The binder covers a polar helix near the C-terminus of the CsbD-like protein from Advenella, together with the short tail that follows it. The helix presents acidic side chains, glutamines and a lysine, while the tail offers exposed backbone and small nonpolar side chains.

Target sequence: MVGFKDKKWDEIKGSITTEWSKLNDGDVRQINGHADKLVTAIKDKYSVSQTEAQQQVQDFIDKKQPAAV

Starting binder sequence: SKKILKRAFKELLNFLKRIEKYFKKEKKKDPKKAKEKAIKLLRKFKREFFAYSDYFFELRKKGKLSDEEVEKILQEMQILRQMKKALVAFVLNN

Modelled complex:
Amino acid sequence: MVGFKDKKWDEIKGSITTEWSKLNDGDVRQINGHADKLVTAIKDKYSVSQTEAQQQVQDFIDKKQPAAV
Amino acid sequence: SKKILKRAFKELLNFLKRIEKYFKKEKKKDPKKAKEKAIKLLRKFKREFFAYSDYFFELRKKGKLSDEEVEKILQEMQILRQMKKALVAFVLNN
């Protein structure tokens, strides 16, 4: 799981609370572009496994890059 | 349904194998054209994988999958992602 580049993070951070409504603006600030911290926050707030949270985060990242393989 | 997810996994797995076979064969003839086409096919795979993933999470949210089924499908999704990642690296570096 790779982190977000600063420029990419600024573009997507507003989408995080929409995608995961249990995460608030304070959670987004703590994540600060680190994909592993996003996975941890989802795991904790949604009580899902690490694997499930990783799949959600990977989908979110990949959907923001439709032209990339 | 669970049957749709099982079939989708098999079809996506076979799709990756067909892309790999296509690329290995066609790169001998025209490596630039083969790479361009393989990348287009990998983008198609990506869209079909999202449909598969979205359907899984829909069923998960509706409580239609047991914990065992969820874990198995998550493992299958990870297999597809790992194979796709390896194939992407192979295509881009050849």

The starting design is a 94-residue minibinder whose second and third helices lie along the target from E52 to V69. Nothing here is measured in the lab: structures are computed, and each effect is judged by a prediction model's score for the interface. Every edit is made in the binder, and each design is compared with its parent, the best design up to that point.

## Design 1: D54V

In helix 2, D54 forms a salt bridge with target K63 but also sits near the like charge of target D59. With D54V, the rank is essentially unchanged, and the parent stays. Valine makes no lasting contact, and binder F50 shifts from target D62 to D59. Losing an attraction and a repulsion together may roughly cancel.

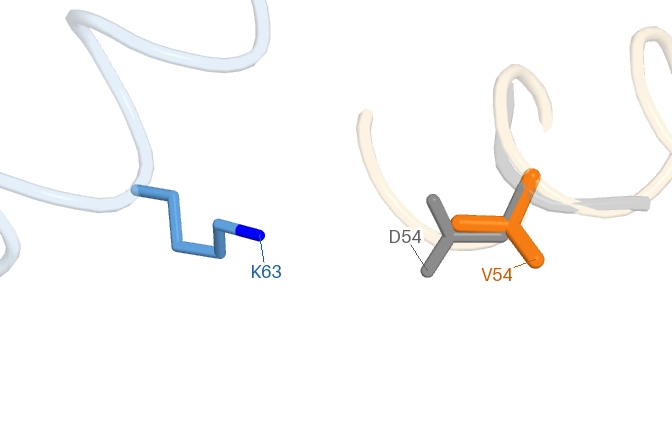
D54V beside target K63, with the old side chain in gray, the new one in orange and target residues in blue. Throughout, dashed lines are the polar contacts of just the one model drawn; only those that persist from model to model count as bonds in the text.

## Design 2: K3E, F49Y, F50L

K3 in helix 1 is out of contact with the target. In helix 2, F49 grazes target D59, and F50 rests against target D62 and K63. The three edits together are predicted to stabilize the complex, and this design becomes the parent.

The added hydroxyl lets Y49 hydrogen-bond to target Q55, and the smaller L50 lies against target D59, D62 and K63. E3 makes no contact. A new polar bond and a better-fitting side chain are both plausible contributors, but the edits cannot be credited separately.

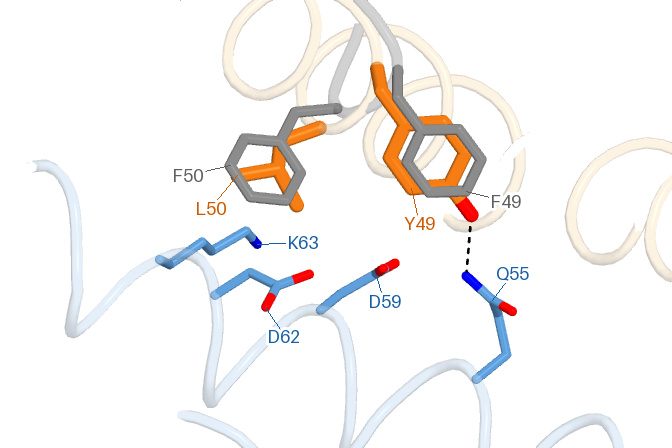
F50L and F49Y with target Q55, D59, D62 and K63.

## Design 3: K24E

K24E reverses a charge in helix 1, where the lysine has no persistent target partner. The design is equivalent by the score and is not kept. Glutamate also stays clear of the target, probably too far away for its charge to matter.

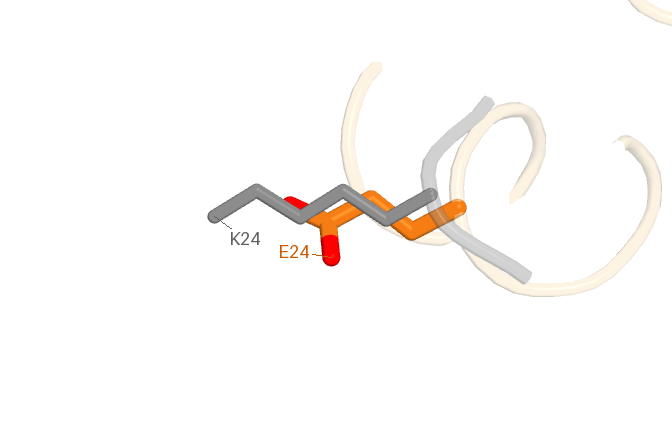
K24E, with no target residue near enough to draw.

## Design 4: R43H, V70Y, E71L

R43 in helix 2 leans on target A67 and hydrogen-bonds to its backbone. In helix 3, V70 only brushes target E52, and E71 touches nothing on the target. The combination is predicted to bind much more weakly and is discarded.

H43 lies along target A67, A68 and V69 without the hydrogen bond, and L71 finds no partner. Y70 presses against target E52, while binder F57 loses that residue and binder M77 loses target Q55. Either the missing bond to the tail or crowding by the tyrosine could be responsible.

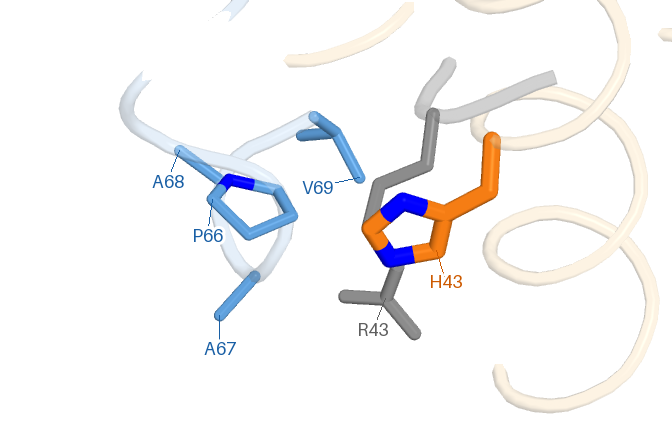
R43H with target P66, A67, A68 and V69.

## Design 5: K37R

K37 lies in helix 2, outside the contact surface. K37R leaves predicted affinity about where it was, and the parent is retained. Arginine preserves the charge and likewise does not engage the target, consistent with a neutral edit.

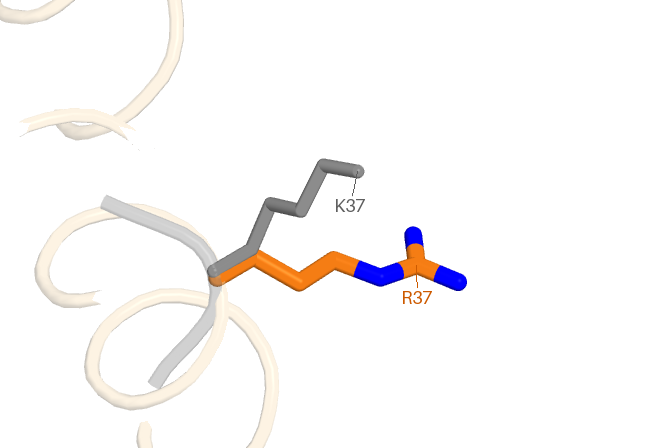
K37R, with no target residue within drawing range.

## Design 6: K46R, L50Y, K84R

K46 in helix 2 hydrogen-bonds to the backbone of target D62, Q65 and A68, and L50 covers target D59, D62 and K63. K84 in helix 3 bonds to the backbone of target V69. This design ranks far lower and is dropped.

R46 keeps the bonds to D62 and Q65 but loses A68, and binder R43 slides from target A67 toward V69. Y50 retains leucine's partners and adds a hydrogen bond to D62, while R84 preserves the V69 bond. The larger side chains may disturb the fit where the target's helix meets its tail, though this design cannot show which edit matters.

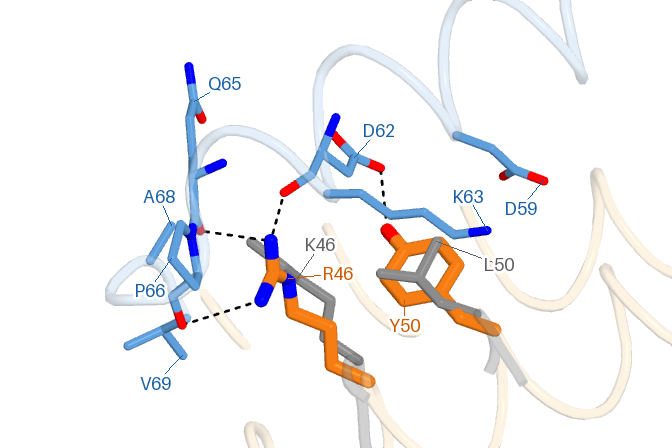
K46R and L50Y with target D59, D62, K63, Q65, A68 and V69.

## Design 7: Y22F

Y22F removes a hydroxyl from a helix 1 residue that has no regular contact with the target. The design ranks level with the parent, which stays. F22 is also away from the interface, so the hydroxyl appears dispensable.

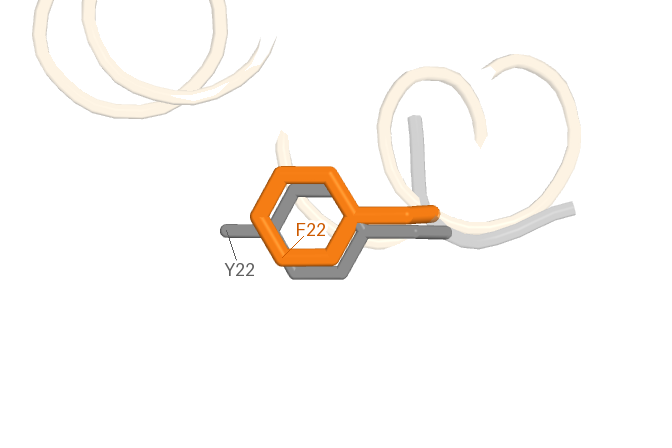
Y22F, with no target residue close enough to show.

## Design 8: L50H

L50H puts a small, polar ring in place of the leucine that lies against target D59, D62 and K63. It is predicted to bind about as tightly and is not adopted. Histidine meets the same three residues, although binder R43 no longer rests on target A67. The position evidently does not require a purely nonpolar side chain.

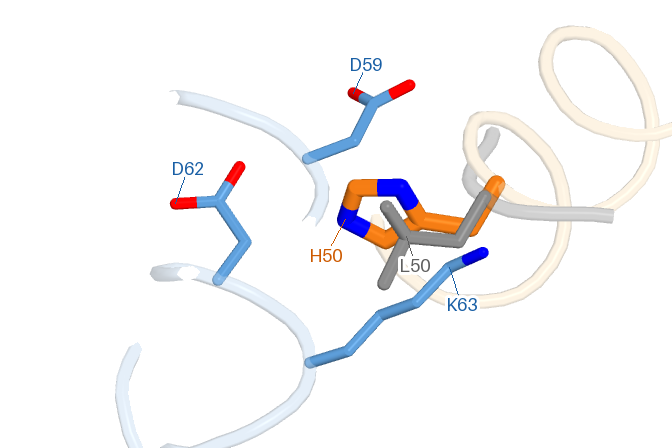
L50H with target D59, D62 and K63.

## Design 9: K46R

This edit changes only the lysine that bonds to the backbone of target D62, Q65 and A68. K46R is expected to reduce affinity, so the parent stands.

Arginine lies against target D62, A68 and V69 but again loses the A68 hydrogen bond, and binder R43 again moves toward V69. Lysine's compact ammonium group probably gathers the surrounding backbone carbonyls better than a broad, flat guanidinium can. The drop is smaller than in design 6, suggesting that the other edits there add to the cost.

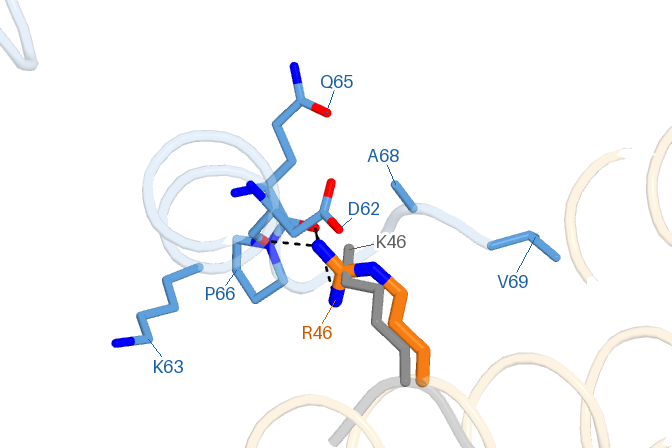
K46R with target D62, Q65, A68 and V69.

## Design 10: I39L, R60Y, K84Y

I39 in helix 2 makes marginal contact with target V69. At opposite ends of the interface, R60 forms a salt bridge with target E52 and K84 bonds to the backbone of target V69. The design is far inferior by the score and is set aside.

The model cannot place this binder reliably, so its contacts are unknown. Tyrosine cannot replace the charge pairing with E52, and losing two positive charges may be costly against this acidic surface, but no edit is isolated.

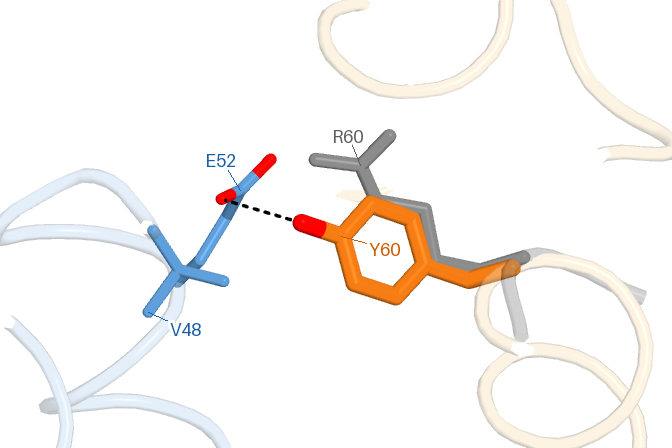
R60Y with target V48 and E52.

## Design 11: K10L, L50F, Q78K

K10 in helix 1 is off the interface, L50 sits on target D59, D62 and K63, and Q78 in helix 3 just reaches target T51. Together the edits are predicted to destabilize the complex severely, and none is kept.

F50 touches the same residues as leucine, while L10 and K78 have no lasting partners. These small contact changes do not explain so large a loss.

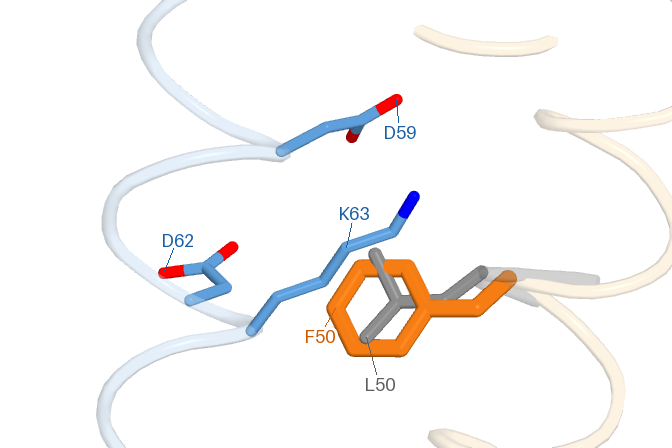
L50F with target D59, D62 and K63.

## Design 12: F9K

F9K exchanges an aromatic residue for a charged one in helix 1, at a position that does not contact the target. The design ranks higher and becomes the parent.

K9 does not reach the target either. Elsewhere, binder Q78 gains a hydrogen bond to target Q55, and binder K84 gives up its bond to target V69. The benefit is presumably indirect, perhaps a shift in how the binder's helices sit that brings helix 3 into better register with the target's helix.

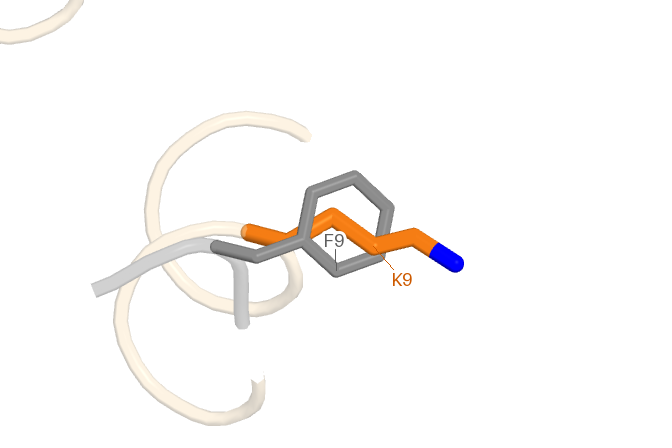
F9K, with no target residue near enough to appear.

## Design 13: L50F

Here L50F alone replaces the leucine on target D59, D62 and K63, restoring the starting residue in the new parent. It is expected to reduce affinity sharply and is rejected.

Phenylalanine keeps all three partners, but the bond from binder Q78 to target Q55 disappears and the one from binder K84 to target V69 returns. Since leucine and histidine are both accommodated, the larger ring may be too bulky and nudge the binder out of position. This edit could also account for much of the loss in design 11.

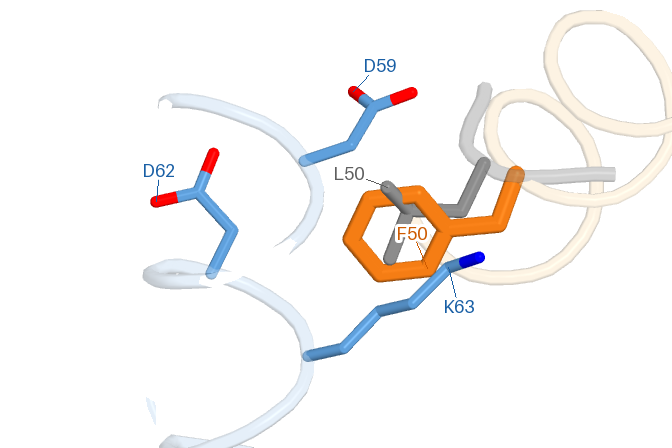
L50F as a single edit, with target D59, D62 and K63.

## Design 14: V88I

V88, late in helix 3, makes a nonpolar contact with target V69. V88I has no appreciable effect on predicted stability, and the parent remains. Isoleucine keeps the contact, and its extra carbon seems neither to help nor to obstruct.

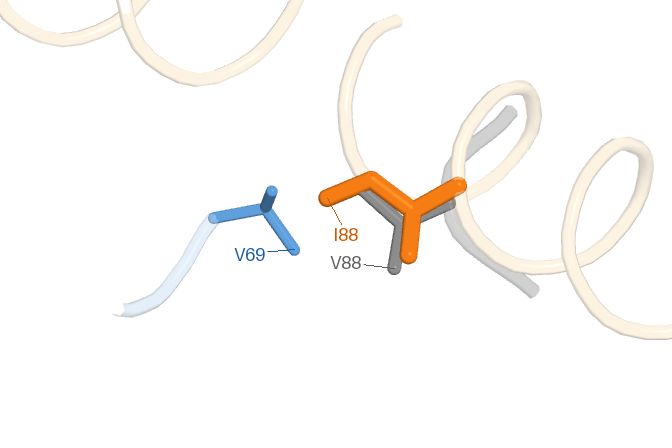
V88I with target V69.

## Design 15: D54V, F57V, R60G

All three positions are in helix 2. D54 pairs with target K63, F57 spreads over target E52, Q55 and Q56, and R60 lies against target E52 and forms a salt bridge with it. The design is predicted to bind far more weakly and is not carried forward.

No dependable binding arrangement emerges. D54V is neutral in design 1, albeit in a different parent, so suspicion falls on the other two edits. They remove a broad aromatic surface and a charge pair, and glycine may also weaken the helix.

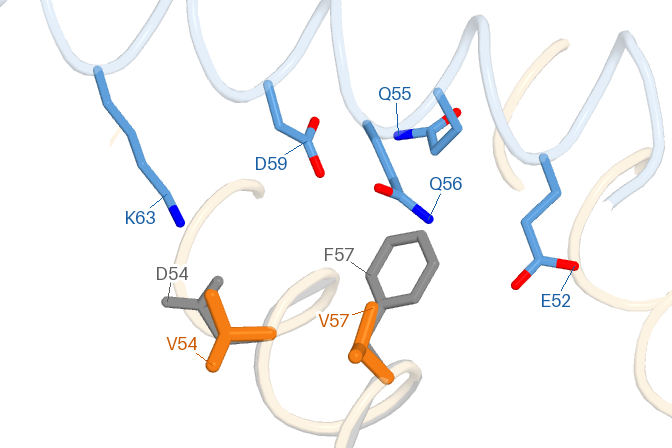
F57V and D54V laid onto the parent's pose, with target E52, Q55, Q56, D59 and K63.

## Design 16: L74R

L74 in helix 3 nestles against target E52 and Q55. L74R ranks much lower, leaving the parent in place.

Arginine touches E52 without forming a salt bridge and loses Q55. Binder Y49 also loses its hydrogen bond to Q55, binder F57 separates from both residues, and binder D54 comes near the like charge of target E19. A long, charged side chain probably disrupts this closely fitted patch, despite the acidic neighbor.

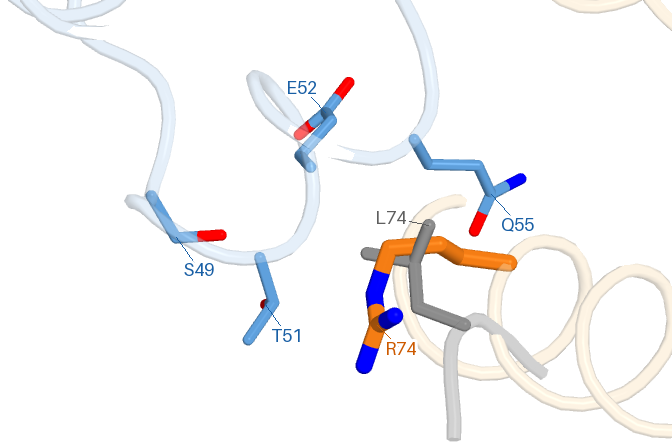
L74R with target S49, T51, E52 and Q55.

## The resulting design

Design 12 is the best overall. It carries K3E, F9K, F49Y and F50L, ranks far higher than the start, and has a confidently predicted interface.

Final binder sequence: SKEILKRAKKELLNFLKRIEKYFKKEKKKDPKKAKEKAIKLLRKFKREYLAYSDYFFELRKKGKLSDEEVEKILQEMQILRQMKKALVAFVLNN

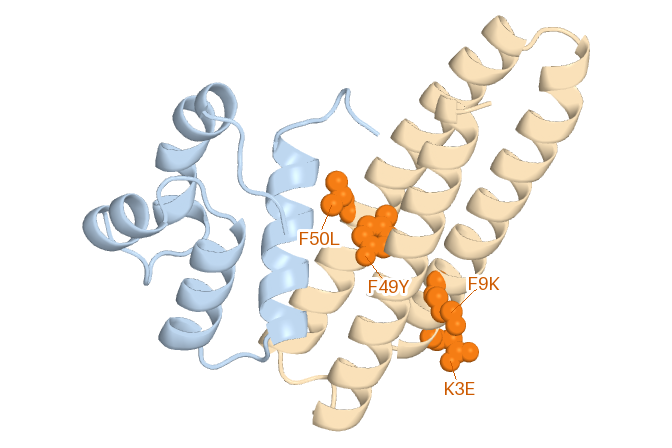
The final complex, with the target in pale blue, the binder in pale orange and side chains that differ from the start as orange spheres.

## What the target wants

Along the target's helix, the predictions favor close-fitting side chains mixed with polar partners. Binder F57, L74 and M77 cover the patch formed by target E52, Q55 and Q56, while binder Y49 and Q78 hydrogen-bond to Q55. Binder R60 pairs with target E52, and binder R81 with target D59 and D62, although neither arginine is tested alone. Binder S53 also bonds to target D59. Position 50 suits a medium-sized residue, leucine or histidine.

At the target's tail, the predictions favor lysine at binder position 46 to hold the backbone, with R43 bonding to target A67 and nonpolar residues at 42 and 88 meeting target V69. The bond from binder K84 to V69 appears expendable.

The clearest edits to avoid are arginine at 46 or 74 and phenylalanine at 50. Combinations that remove R43, F57 or R60 also fare poorly. Single edits away from the interface are mostly neutral, but the predicted gain from F9K indicates that a residue can matter without touching the target.